Substitutions in a minibinder against a CopC family protein

The surface covered by this binder is a stretch of beta strands and adjoining loops on a copper resistance CopC family protein from Rhodobacterales. It offers leucine, proline and threonine side chains, glycines that leave the backbone accessible, and several charged residues. The binder is a helical miniprotein of 66 residues. All structures and binding outcomes described here are computed predictions, and none has been measured in an experiment.

Target sequence: MLKPLRRRTALLALAFCLAVPAFAHSKKEASSPADGATLSAAPEVITLTFDKPTTVTSIRLTGSDGTDHEVERRSPLTPATTFEATPAAIPAGSYIIEWRGLAEDGHPLQGTVSFSIQ

Starting binder sequence: MELSEELYRKLKRRAYEILEERYGSYADADEIFYYFYNMVAKSKKKFSEEELEDMLEYFVDTVMAQ

Modelled complex:
């Protein structure tokens, strides 16, 4: 179903996520690759881990040169504390993962993970 | 949360409108709305109609941006 939609070129507003009160909302606790990590090889899986169930509604992988790389969702479009996706085989370079989601209380969430491959 | 039949149909129609107006096709509308509805139905929180409309718009836009 929604998997064929991986290549959309949409820009979305994110204003609400920056104002979210800390004690009422889910947040990303961890990722693989870890934020700021330097890797020796391309990751086979991207993992996002949350403190409370979160529905990840989008994930994008962009090189520092602005190139969009394919990311195939493994996790269903449902609330969960762990989200997984399979990135394209990517070369050495610098990358940003951008993700968006909804907390179980309905609040928007979003974030980024930066990493590099040497 | 349980949705009244009236609110269910209103939200579903809104999903179709967003998909057609912003993305040029509502071919995926039933599937996208199915996932949105299930998320809301399983939630223990009661949402206002305005909250549901905002959540739906965010859900559709971010799913389509993937």
């Amino acid at each position: 179903m929604l998997k064929p939609l991986r290549r959309r070129t949409a820009l979305l507003a994110l204003a609400f996520c920056l104002a979210v009160p800390a004690f009422a909302h889910s947040k990303k606790e961890a990722s693989s690759p870890a934020d700021g990590a330097t890797l020796s090889a391309a990751p086979e899986v991207i993992t996002l881990t949350f403190d409370k169930p979160t529905t990840v509604t989008s994930i994008r992988l962009t090189g520092s040169d602005g190139t969009d790389h394919e990311v195939e969702r493994r996790s269903p479009l449902t609330p969960a504390t762990t989200f997984e996706a399979t990135p394209a085989a990517i070369p050495a370079g610098s990358y940003i993962i951008e993700w968006r989601g909804l907390a179980e209380d309905g609040h928007p969430l979003q974030g980024t993970v930066s990493f590099s491959i040497q | 949360m349980e949705l009244s039949e009236e609110l269910y149909r209103k939200l579903k129609r809104r999903a179709y409108e967003i998909l057609e107006e912003r993305y040029g096709s509502y071919a995926d509308a039933d599937e996208i709305f199915y996932y949105f509805y299930n998320m809301v139905a399983k939630s223990k929180k009661k949402f206002s109609e305005e909250e549901l409309e905002d959540m739906l718009e965010y859900f559709v836009d971010t799913v389509m941006a993937q």

In the starting model, the binder's second helix lays Tyr35 and Met39 against the target loop from Leu77 to Pro79. The following binder loop brings Lys45 and Phe47 to target Asp105, and the third helix crosses the strands with Met55, Tyr58, Phe59, Thr62 and Val63. Each round alters the best design so far, called the parent, and is judged against it.

Round 1 makes I32V+K45R+F59Y, and predicted binding is sharply reduced. In the parent, Phe59 rests on target Thr57, Leu77 and Leu102, Lys45 hydrogen bonds to the backbone of target Asp105, and Ile32 has no stable contact. The variant cannot be placed reliably on the target. A hydroxyl may be costly in the largely nonpolar surroundings of position 59, though the other substitutions could share the blame.

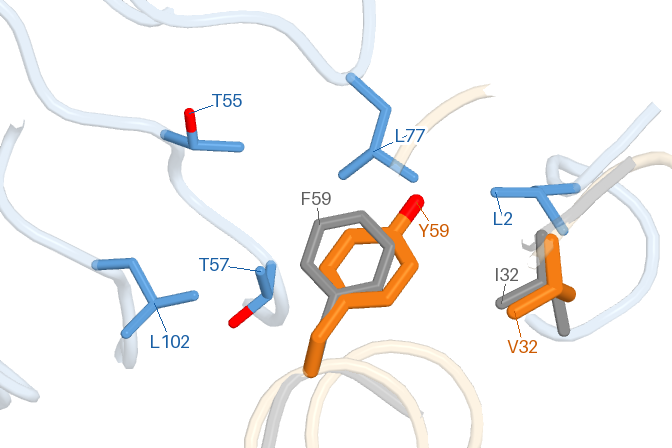
F59Y and I32V laid onto the parent's pose near target Thr57, Leu77 and Leu102, with old side chains gray, new ones orange and target residues blue. The close-ups each come from a single predicted structure, whose polar contacts are dashed; the discussion ignores those that don't recur across predictions.

Round 2 tries Y58F, which is predicted to be very damaging. Binder Tyr58 lies against target Gly101, Leu102 and Pro108 and hydrogen bonds to the backbone of Gly101 and Leu109. With phenylalanine, no dependable binding mode emerges, suggesting that this parent relies on the hydroxyl to hold its position.

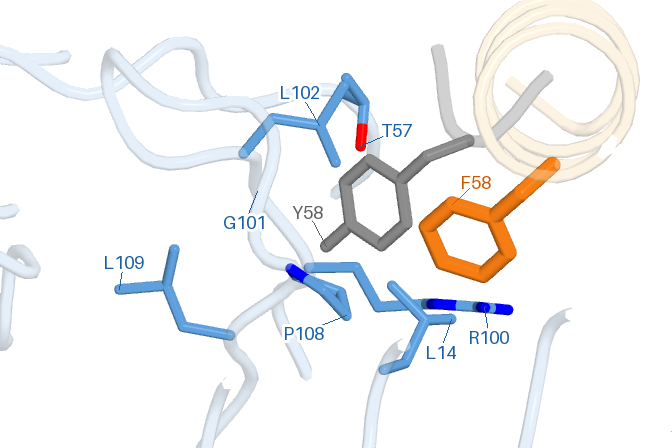
Y58F beside target Gly101, Leu102, Pro108 and Leu109.

In round 3, E31D, the modelled interaction gets much weaker. Glu31, in the binder's second helix, has no persistent target contact, yet shortening it leaves the docking uncertain. The contacts do not explain this, although aspartate is generally less favorable in helices.

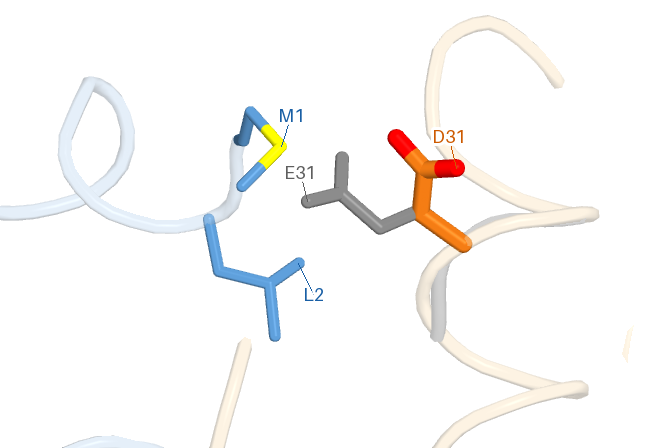
E31D superimposed on the parent's pose, with target Met1 and Leu2.

Round 4 introduces T62I and is predicted to diminish binding greatly. Binder Thr62 hydrogen bonds to target Thr57 and leans on Arg100. Isoleucine keeps the branched shape but is larger and lacks the hydroxyl, either of which may explain why the variant finds no clear placement.

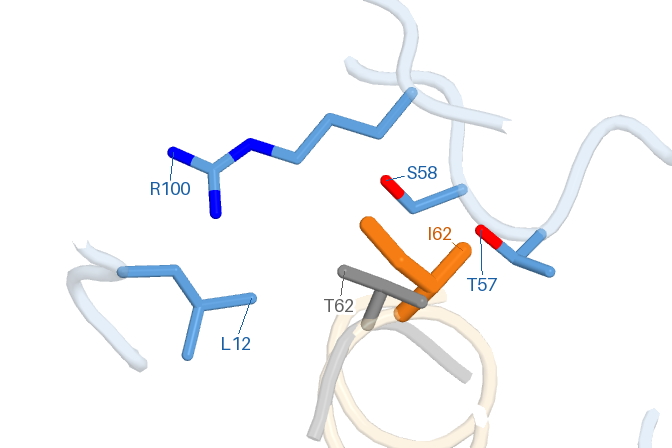
T62I overlaid on the parent's pose near target Thr57, Ser58 and Arg100.

Round 5 combines K45N+M55L+D61S, and predicted binding falls steeply. In the parent, Lys45 reaches target Asp105 and Met55 covers target Gly106, while Asp61 has no regular partner. The new complex is poorly defined. Shorter side chains at 45 and 55 may fail to span the gap, but their effects are not separated.

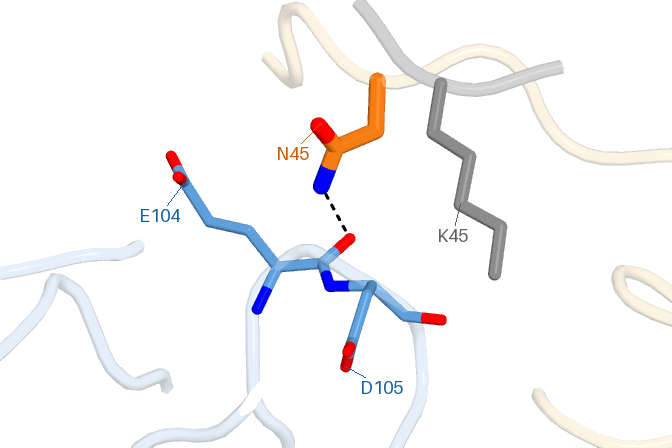
K45N beside target Glu104 and Asp105.

Round 6, F47Y+M55H+Y58K, is predicted to be severely damaging. The parent's side chains here cover target Asp105, Gly106 and the patch around Leu102. Every replacement is more polar, and the binder no longer settles convincingly, plausibly because nonpolar packing is lost.

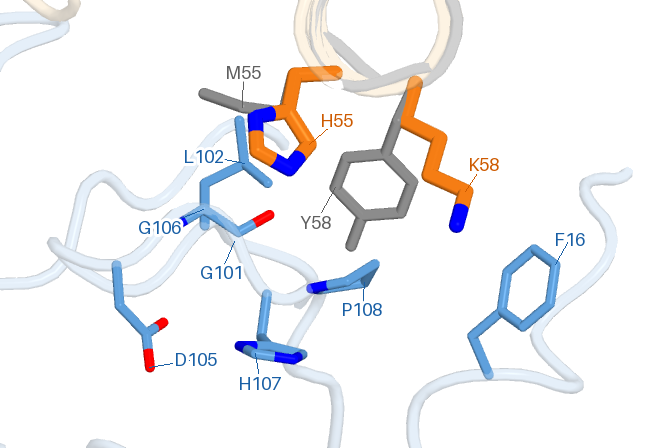
Y58K and M55H laid onto the parent's pose near target Leu102, Gly106 and Pro108.

With Q66E in round 7, the modelled interaction becomes far weaker. The binder's terminal Gln66 touches target Ser58 and hydrogen bonds to Arg73. Glutamate might seem a natural partner for arginine, but it yields no trustworthy arrangement, and the contacts offer no clear reason.

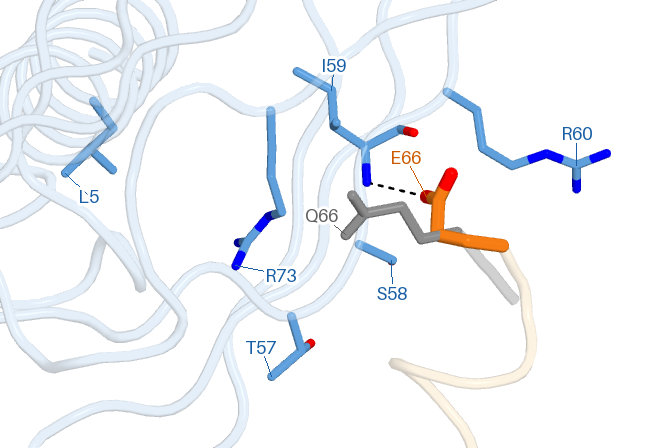
Q66E near target Ser58, Arg60 and Arg73.

Round 8 makes E31V+K45Y+Q66K, and predicted binding is again greatly reduced. The substitutions replace the binder's hydrogen bond partners for target Asp105 and Arg73, and the bound position becomes uncertain. Lysine at 66 could be repelled by nearby target arginines, though no single cause is isolated.

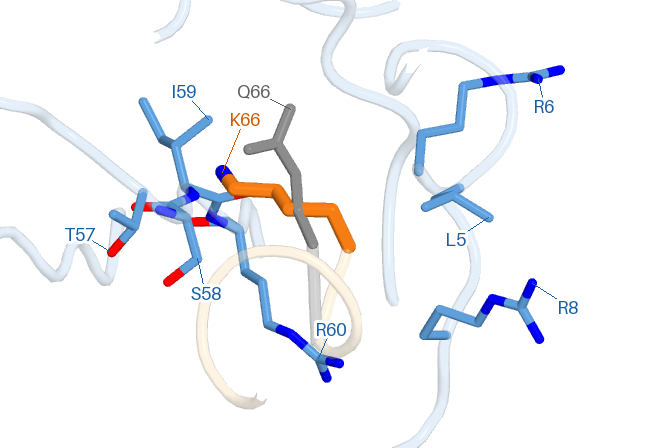
Q66K superimposed on the parent's pose near target Thr57, Ser58 and Arg60.

Round 9 makes K45R+E51K+Y58F, which is predicted to be advantageous. Binder Arg45 still touches target Asp105, without the backbone hydrogen bond. Lys51, in the third helix, reaches target Gly106, where glutamate had no lasting contact. Phe58 loses the tyrosine's hydrogen bonds but keeps its packing and adds target Arg100. The bond from binder Gln66 to target Arg73 also disappears.

Since Y58F alone was damaging, its effect evidently depends on its companions. One reasonable inference is that reversing the charge at binder position 51 suits the acidic Glu104 and Asp105 of the target. All three substitutions pass into the new parent.

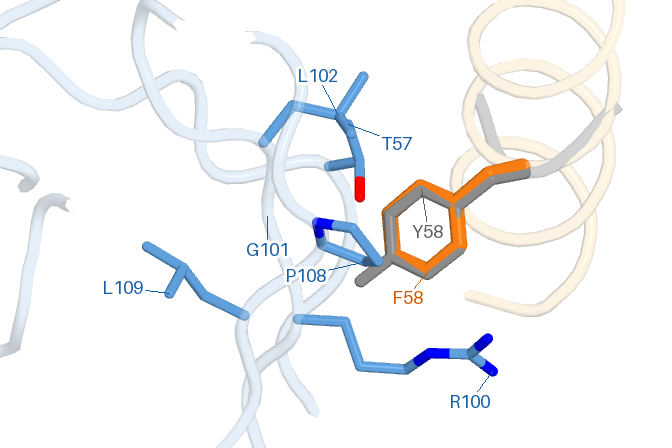
Y58F among target Arg100, Gly101, Leu102 and Pro108.

Round 10 tests M1Q and is predicted to diminish binding substantially. Neither residue at the binder's amino terminus makes sustained contact with the target, so the interface does not account for the result.

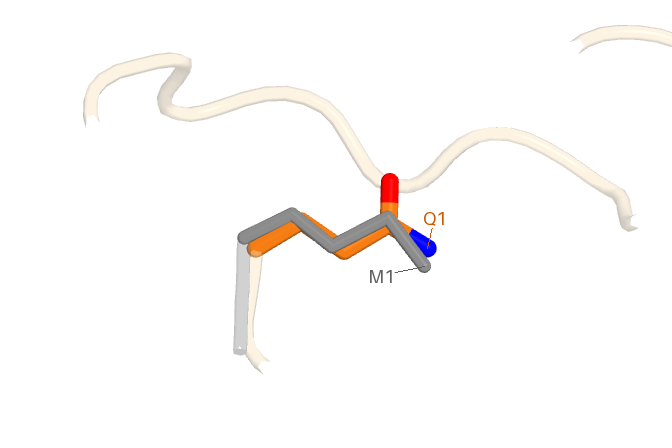
M1Q, with no target residue close enough to be drawn.

In round 11, Y35Q+R45T+F58S, the modelled interaction gets much weaker. The parent's Tyr35 lies on target Leu77 and Thr78, its Arg45 on Asp105, and its Phe58 on the Leu102 patch. Smaller polar residues probably cover these surfaces poorly, and the variant has no well-defined docking.

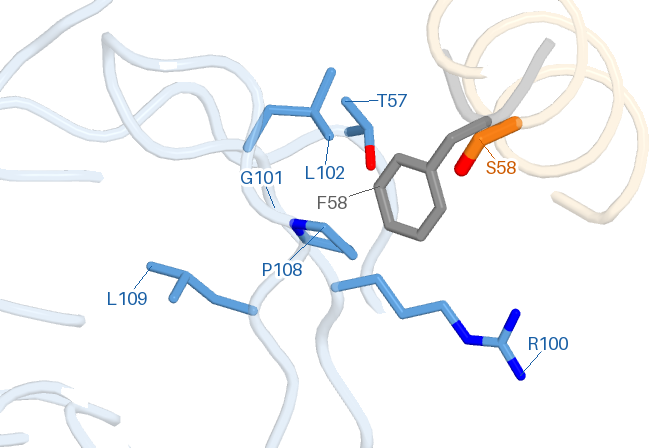
F58S beside target Gly101, Leu102 and Pro108.

Round 12 brings M55Q, and predicted binding is strongly reduced. Binder Met55 sits against target Gly106, whereas the glutamine variant cannot be positioned with confidence. The side chains are similar in length, which points to methionine's nonpolar character as the useful property.

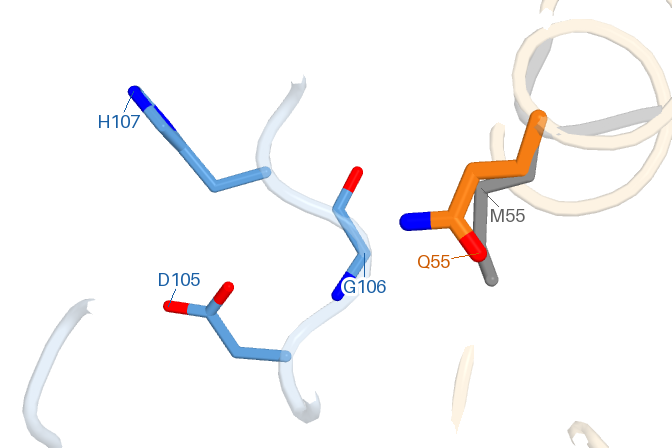
M55Q overlaid on the parent's pose near target Asp105, Gly106 and His107.

Round 13 tests R45Y and is predicted to boost binding. Where arginine touched only target Asp105, Tyr45 lies against Glu104 as well. Binder Ser43 gains a hydrogen bond to the backbone of target Glu104, and binder Gln66 regains its bond to Arg73. Although this target loop is acidic, a broad ring appears to suit it better than arginine's positive charge. Tyr45, also present in the unsuccessful combination of round 8, is carried into the new parent.

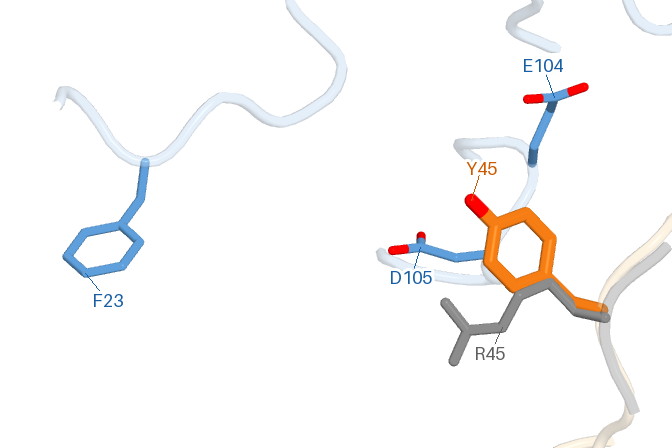
R45Y beside target Glu104 and Asp105.

Round 14 combines K12L+K42Q+Y45R, and predicted binding is reduced. Binder position 12, in the first helix, stays out of contact, and Gln42, in the second, now grazes target Pro79. Arg45 gives up target Glu104, and the hydrogen bonds from binder Ser43 and Gln66 vanish. This mirrors round 13, making the reversion the likeliest cause.

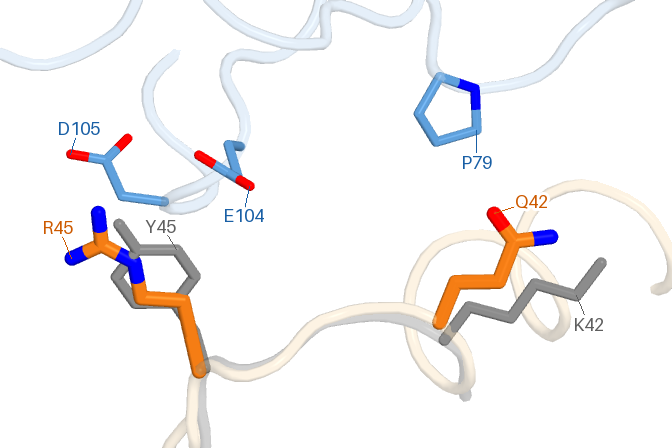
Y45R and K42Q with target Pro79, Glu104 and Asp105.

Round 15, F58H, is predicted to be highly damaging. Histidine still meets target Leu102 and Pro108 but loses Gly101. The parent's hydrogen bonds from Lys51 to the target Gly106 backbone and from Gln66 to target Arg73 also go. A smaller, more polar ring may seat the whole third helix less well.

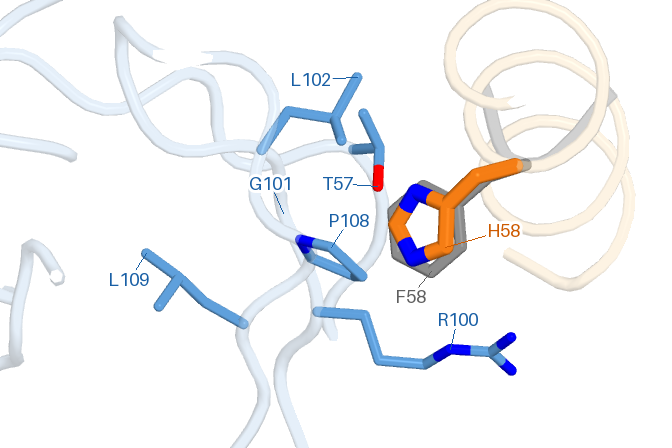
F58H among target Gly101, Leu102 and Pro108.

With Y37A+K42Q+Y45R in round 16, the modelled interaction gets weaker. Binder position 37 has no steady partner before or after, and Gln42 brushes target Pro79. Arg45 again loses target Glu104, and the bond to target Arg73 lapses. Binder Ser43 keeps its hydrogen bond this time, so that bond alone seems insufficient to preserve the gain.

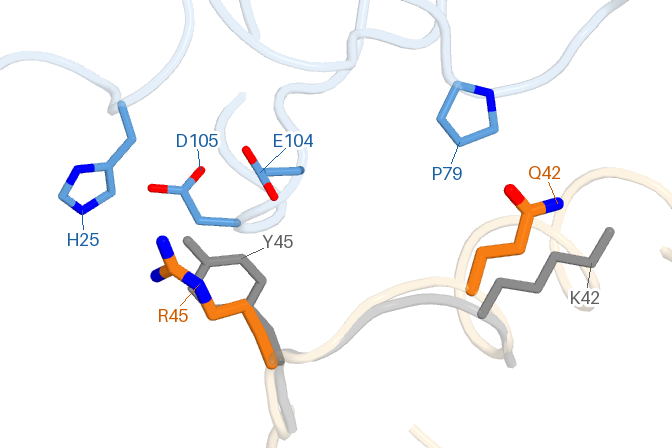
Y45R and K42Q near target His25, Pro79, Glu104 and Asp105.

Round 17 introduces A65S, which is predicted to be tolerated, with binding essentially unchanged. Ala65, at the end of the binder's third helix, lightly touches target Arg60, and serine also skims Ser58. The bond from binder Gln66 to target Arg73 is lost at little apparent cost. The parent keeps alanine.

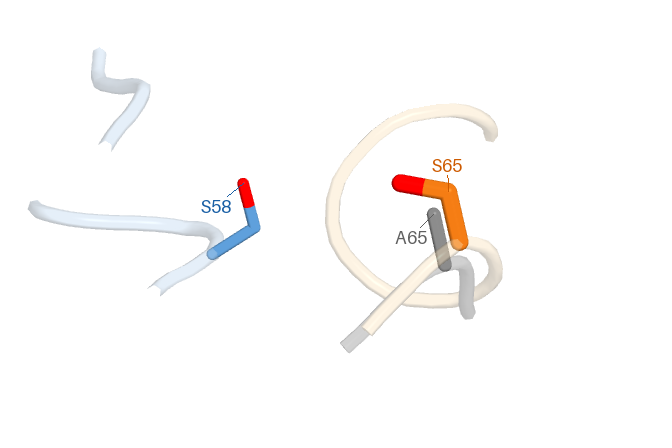
A65S beside target Ser58.

Round 18 makes Y16K+Y45R+A65S, and predicted binding is greatly reduced. Binder Ser65 now hydrogen bonds to target Arg100, but position 45 loses target Glu104 and the bond to target Arg73 is absent. The drop exceeds those of the other Y45R variants. Binder position 16 has no stable target contact in either form, so lysine there might disturb the binder's own fold, though this is untested.

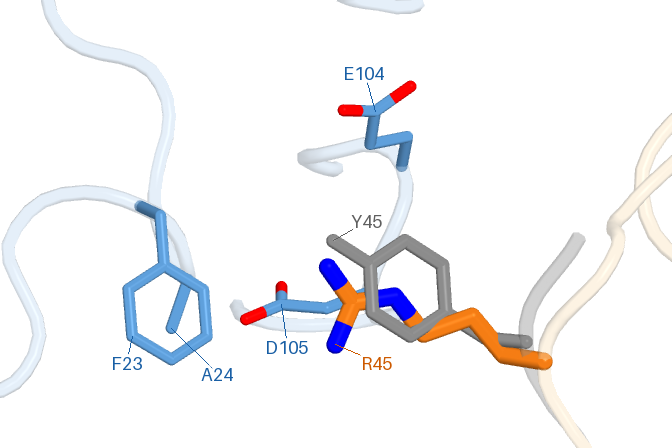
Y45R near target Glu104 and Asp105.

The best design is the parent established in round 13. It differs from the start by K45Y+E51K+Y58F, its predicted binding is much improved, and its interface is modelled with confidence.

Final binder sequence: MELSEELYRKLKRRAYEILEERYGSYADADEIFYYFYNMVAKSKYKFSEEKLEDMLEFFVDTVMAQ

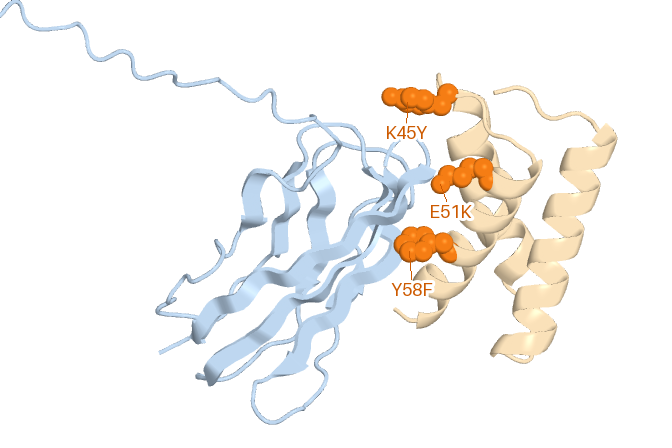
The final complex, with the target pale blue, the binder pale orange and the side chains that differ from the start as orange spheres.

The predictions favor a binder with a nonpolar center. Its Tyr35, Met39, Phe59 and Val63 together cover target Thr57, Leu77, Pro79 and Leu102, and its Met55 covers Gly106. Position 58 does best with a six-membered aromatic ring over target Gly101, Leu102 and Pro108, with phenylalanine succeeding only alongside the changes at 45 and 51. Around this center, the favored binder residues are tyrosine at 45 against target Glu104 and Asp105, supported by Ser43 and Phe47, lysine at 51 near target Gly106, threonine at 62 bonded to target Thr57, and neutral glutamine at 66.

The predictions disfavor polar replacements at 55 and 58, isoleucine at 62, glutamate at 66 and a return to arginine at 45. They also caution against assuming that binder residues without target contacts, such as Met1 and Glu31, are free to change.